The target was a bacterial BON domain-containing protein.

Target sequence: MSDEFSRYETNRRVKQILVSRNVDMTKINYSCVNKTIHFYGSLSKLSQEDLSLPNIEALVSELMNLPHVSNIQFDLDNWFISAEPGDVSITRVGGKSIDKHQGKKDQSE

Starting minibinder sequence: HPRRPIGPKKVEIIPTPPTPVETEKGNIYPFEPTASLRAEEFFFDDGSRLLKVYEQTVRVRFLGEPTAESQPILFSLLRPFSEALEDYVNN

Everything said here about binding comes from computer models of the complex and assessments of their interfaces, with nothing measured.

Round 1 introduced P17I, R49I and F62N into the binder, and predicted affinity decreased sharply. The variant could not be placed reliably on the target. Positions 49 and 62 lay near opposite ends of the binder's fourth strand, the interface strand, whose backbone hydrogen-bonded there to target K100 and G86. Position 17 made no lasting contact. The responsible mutation was unclear, and the starting sequence remained the working design.

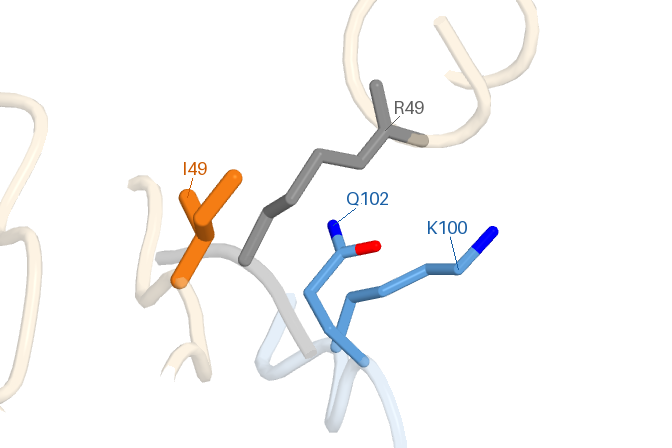
R49I near target K100 and Q102, with the old side chain gray, the new one orange and target residues blue. These views use one predicted model apiece and draw its polar contacts as dashes; only those that persist from model to model count as bonds in the text.

In round 2, L51F, P66S, E86W and Y88Q together ranked far lower. Binder E86, on the helix, had formed salt bridges with target R92 and K96 and a hydrogen bond to the target's L53 backbone. Tryptophan kept only surface contact with target S52 and P54. The other mutated positions retained most of their contacts, making the lost carboxylate a plausible cause.

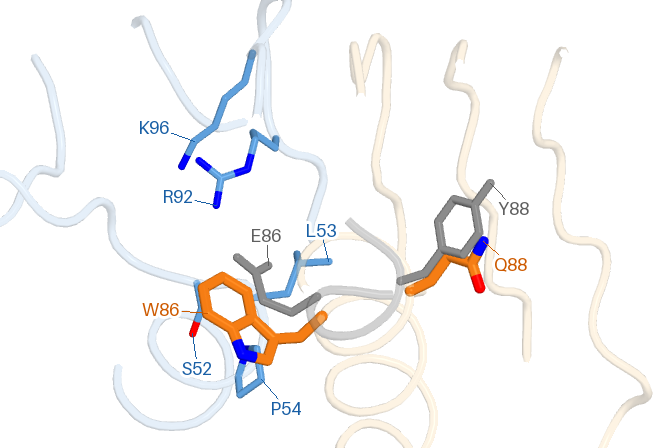
E86W and Y88Q with target S52, L53, P54, R92 and K96.

Round 3, with E55D, Q56Y, L74F and E86R, was computed to be strongly unfavorable. Arginine at 86 lost the glutamate's polar contacts and may have been repelled by target R92 and K96. On the strand, the shorter D55 left target T91, and Y56 lay against target R92 without glutamine's side-chain hydrogen bond. The helix's F74 added contact with target D87.

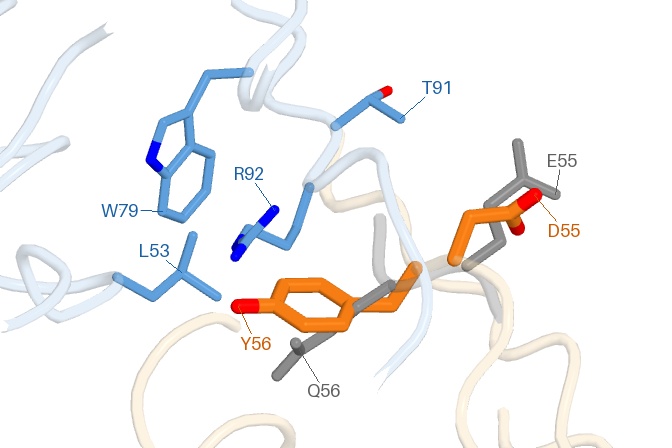
Q56Y and E55D with target L53, T91 and R92.

R49P, F75I, L85H and E86D came in round 4 and greatly decreased predicted affinity. No trustworthy complex emerged. On the binder's helix, F75 had covered target E57, V60, S61, M64 and V88, while L85 had touched target L53. A smaller side chain at 75, a polar one at 85 or a shorter acid at 86 could each have weakened that face.

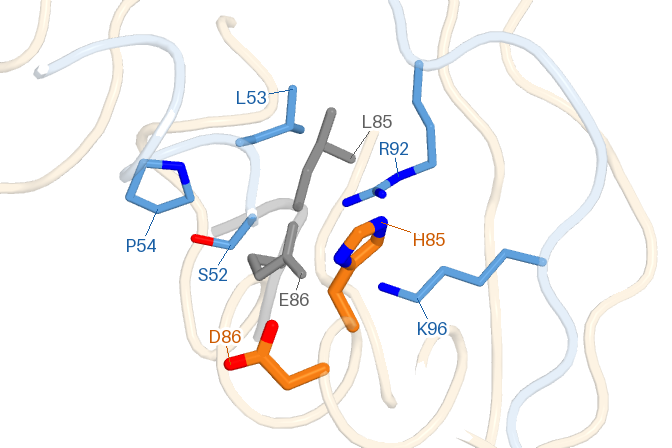
E86D and L85H, overlaid on the earlier pose, with target L53, R92 and K96.

Round 5 combined R3M, R59F, Q71N and E86P, and ranked much lower, with no dependable binding arrangement. The mutations removed the charges linking binder R3 to target D99 and binder R59 to target D87, and shortened the side chain that hydrogen-bonded to target G86. Proline at 86 also risked distorting the helix.

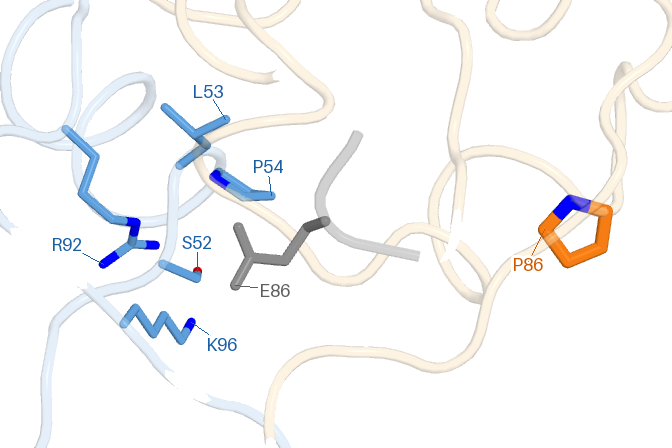
E86P, overlaid on the earlier pose, with target L53, R92 and K96.

Q56L and L78A, in round 6, were computed to be highly unfavorable. The binder's placement became uncertain. Its L78 had rested against target E57 and V88, where alanine might leave a gap, and leucine at 56 could not supply glutamine's side-chain hydrogen bond to target R92.

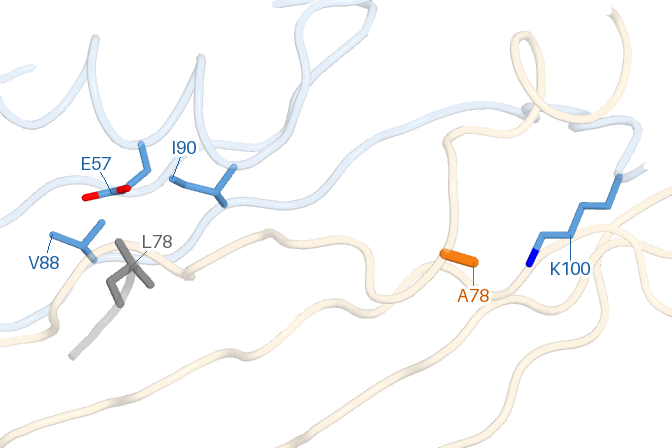
L78A, overlaid on the earlier pose, with target E57, V88 and I90.

Round 7 paired R49E with T57S, and predicted affinity decreased steeply. Binder R49 had sat near the like-charged target K100, so an acid might have seemed suitable, and serine preserved the hydroxyl that bonded to target T91. Yet no reliable complex formed, a result the original contacts did not explain.

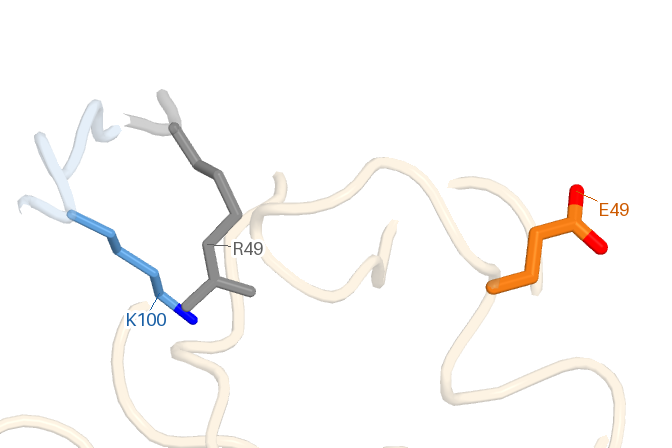
R49E, overlaid on the earlier pose, with target K100.

With L51I, T57S and F62Q in round 8, predicted affinity increased, and all three entered the working design. The strand kept its hydrogen bonds to target I98, T91 and G86, and binder N91 gained a backbone hydrogen bond to target K100. Isoleucine's preference for strands may have helped, though the contacts barely changed. Serine's acceptance here cast suspicion on R49E in the previous round.

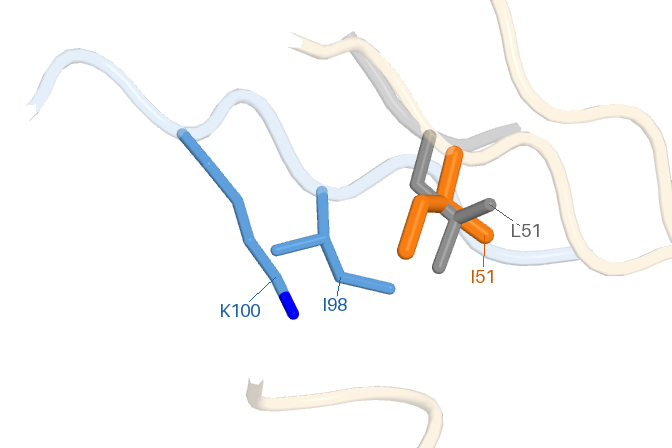
L51I with target I98 and K100.

Round 9 brought L50F and Q56M, which ranked higher and were both carried forward. The side chain at 50 shifted from target D99 to S97. Methionine at 56 gave up the side-chain hydrogen bond but lay against target L53 and R92, keeping the backbone pairing. Its flexible, unbranched chain may have fitted better than leucine or tyrosine, although none was tested alone.

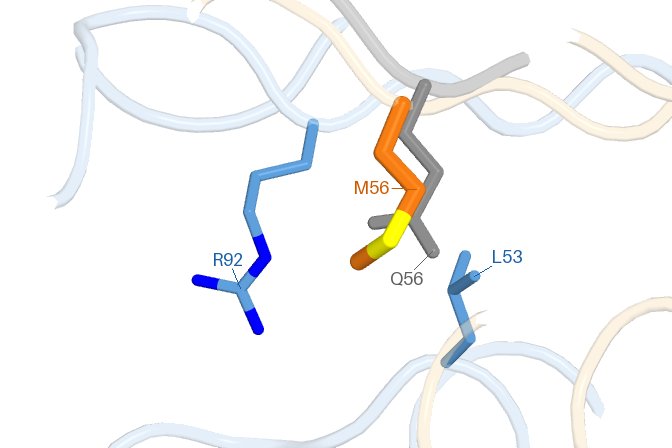
Q56M with target L53 and R92.

Round 10 made I6S, R49K, V58I and V89D, and was computed to be unfavorable. Position 6 remained out of contact. Binder K49 lost the pairing with target K100, and I58 traded side-chain contact with target L53 for I90. On the helix, D89 no longer touched the target's nonpolar I98, a poor partner for a charge. Binder I51 also lost its backbone bond to I98, suggesting that this end of the strand had loosened.

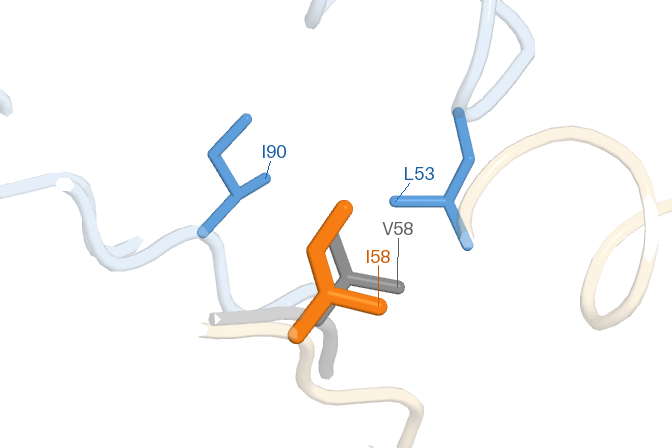
V58I with target L53 and I90.

E41A and V60I decreased predicted affinity in round 11. In the working design, E41 on the binder's third strand formed a salt bridge with target K100, which alanine could not make. I60 kept the backbone bond to target V88, so the missing charge was the more visible explanation.

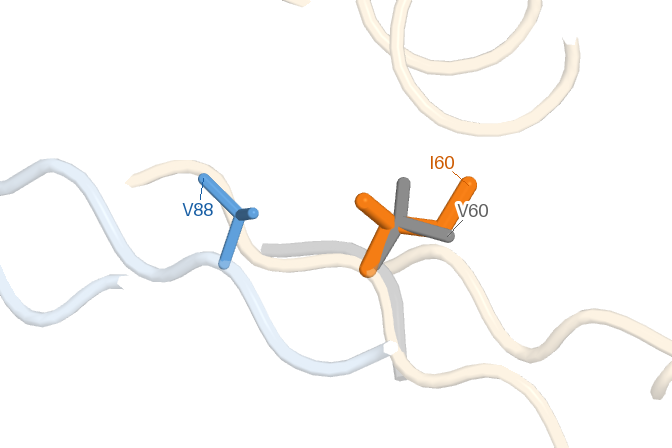
V60I with target V88.

In round 12, I51L, S57T and F75Y ranked about level with the working design and were not adopted. The two reversions preserved hydrogen bonds to target I98 and T91, suggesting some latitude at those positions. Tyrosine at 75 still covered target V60, S61 and V88, though it lost M64.

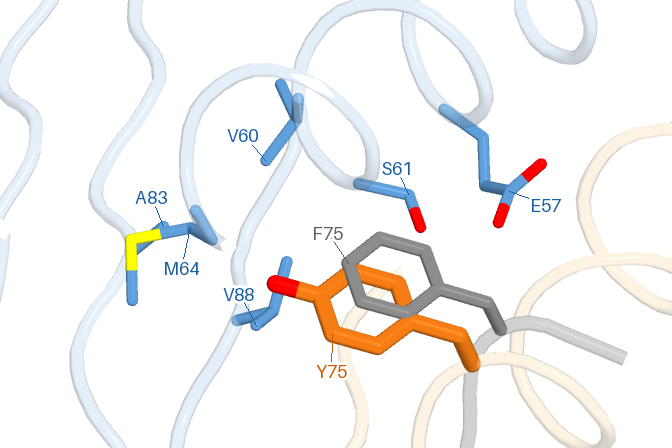
F75Y with target V60, S61, M64 and V88.

R49T and V89I, in round 13, left predicted affinity essentially unchanged and were also set aside. Binder T49 kept the strand paired with target K100 and added a side-chain hydrogen bond to its backbone. Removing the nearby positive charge brought no evident gain. I89, nonpolar like valine, stayed against target I98.

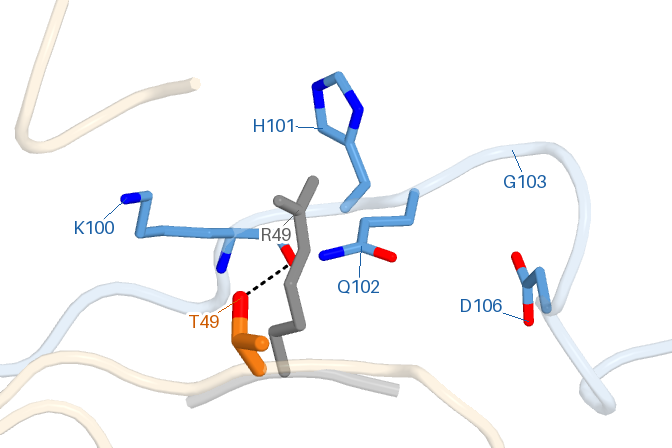
R49T with target K100, H101 and Q102.

Round 14 tested F44V, R59H and L85F, which ranked lower. Histidine at 59, usually uncharged, replaced the salt bridge to target D87 with a presumably weaker hydrogen bond. Binder F85 still touched target L53, and position 44 stayed off the interface. Binder E41 and R49 also lost their bonds to target K100, which may have contributed.

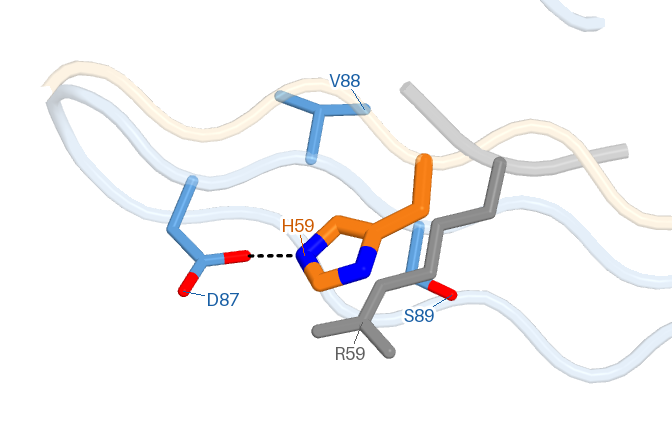
R59H with target D87, V88 and S89.

For R49E, E86L and N91Y in round 15, predicted affinity decreased. Binder E49 lost contact with target K100 despite their opposite charges, and binder Y88 lost its bond to that lysine too. Leucine at 86 could not hydrogen-bond to the target's L53 backbone and touched only P54. The terminal Y91 found no stable partner.

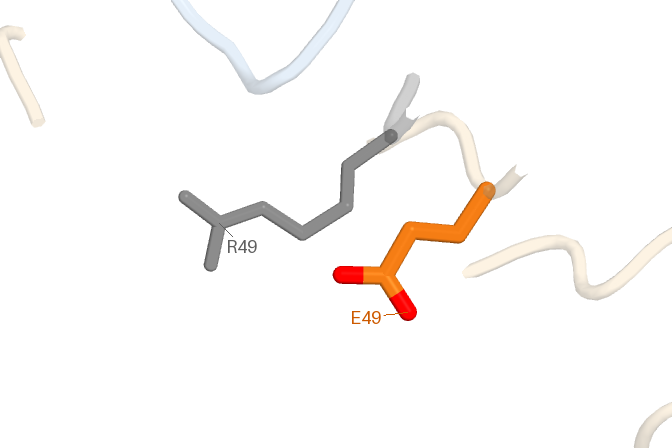
R49E, with the old binder overlaid on the new pose and no target residue close enough to draw.

Round 16 introduced P15K, P17V, R49P and Q62N, a set computed to be favorable that joined the working design. Proline at 49 kept the backbone bond to target K100, necessarily through its carbonyl, and added contact with target H101. Its rigidity may have steadied the strand's end. Binder N62 stayed paired with target G86, binder S82 gained a hydrogen bond to target E57, and positions 15 and 17 remained out of contact. Both P49 and N62 had appeared in variants that ranked far lower, so the accompanying sequence evidently mattered.

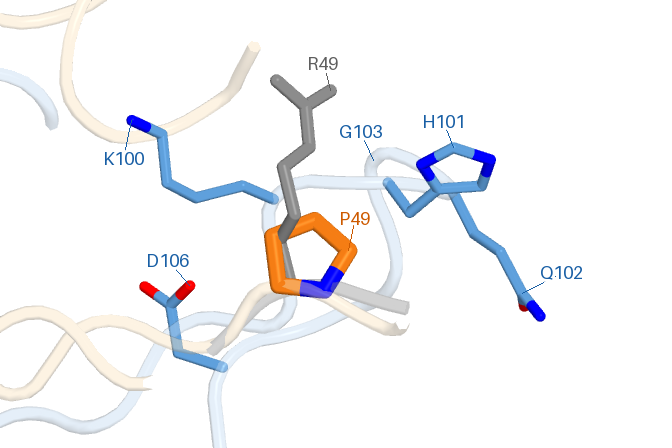
R49P with target K100, H101 and Q102.

V60T and R61F, in round 17, ranked far lower, and the model could not settle on a complex. Binder V60 had paired with target V88, while R61 only grazed target G86 and D87. A polar threonine may have suited the nonpolar neighborhood poorly, or the arginine's charge may have mattered near D87.

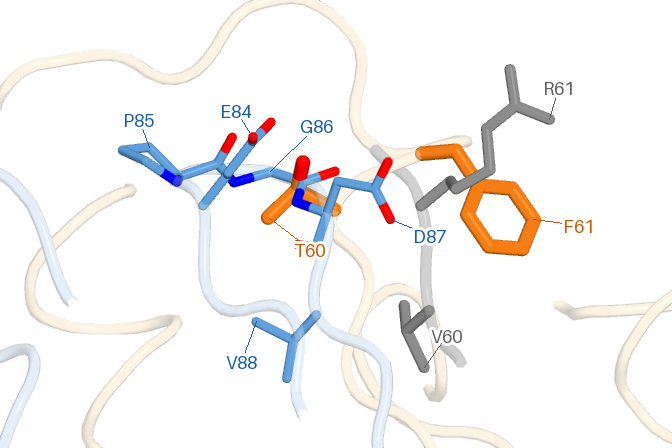
R61F and V60T, overlaid on the earlier pose, with target G86, D87 and V88.

Round 18, with F50L and Y88F, was computed to be roughly neutral and was not kept. Binder L50 returned to target D99, while F88 lost the hydrogen bond to target K100. Binder E41's salt bridge to K100 also disappeared, so that bridge seemed dispensable here. The result hinted that phenylalanine at 50 was not essential either.

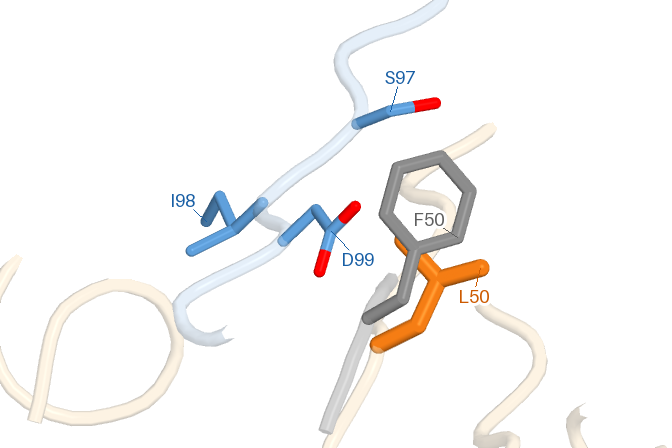
F50L with target S97, I98 and D99.

Round 19 made E41G, Y54L, V58L and E83N, and predicted affinity decreased. Glycine removed the salt bridge to target K100 and may have destabilized the binder's sheet. Binder L58 kept its pairing with target I90 but, like isoleucine earlier, lost target L53. Binder L54 gained a backbone bond to target G94, and N83 only brushed target P54.

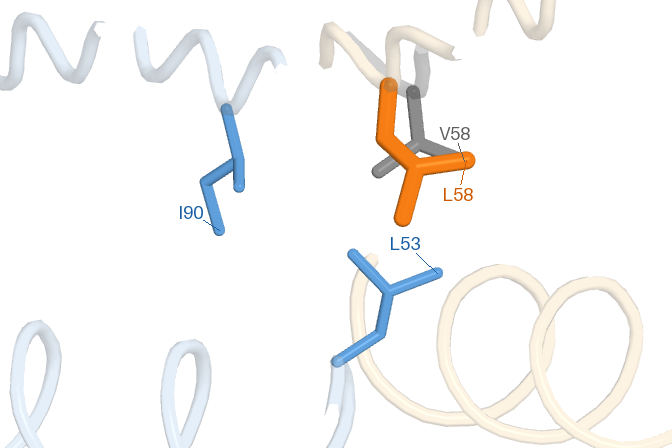
V58L with target L53 and I90.

The best design was the one from round 16, which ranked far higher than the start and had a confidently predicted interface. It carried P15K, P17V, R49P, L50F, L51I, Q56M, T57S and F62N.

Final sequence: HPRRPIGPKKVEIIKTVPTPVETEKGNIYPFEPTASLRAEEFFFDDGSPFIKVYEMSVRVRNLGEPTAESQPILFSLLRPFSEALEDYVNN

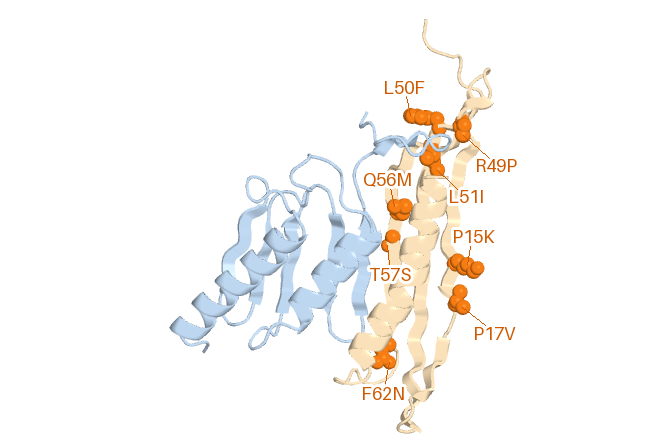
The final complex, with the target pale blue, the binder pale orange and side chains that differ from the start as orange spheres.

Taken together, the predictions favored a binder strand from 49 to 62, paired through its backbone with target K100, I98, K96, R92, I90, V88 and G86. Along it, they favored proline or threonine at 49, an aliphatic residue at 51, methionine at 56, a small hydroxyl at 57, valines at 58 and 60, and arginine at 59 facing target D87.

On the binder's helix, the models favored an aromatic ring at 75 over target V60, S61 and V88, leucines at 74, 78 and 85, and a small aliphatic residue at 89 against target I98. Binder R79 and S82 supplied polar partners for target E57. Glutamate at 86, near target R92 and the L53 backbone, was the most consistent preference, since every variant replacing it ranked lower.

The predictions argued against losing that glutamate, placing an acid at 49 or 89, enlarging the valines at 58 and 60, or stripping the side chain from binder E41. Because mutations always came in groups, each of these preferences remained an inference.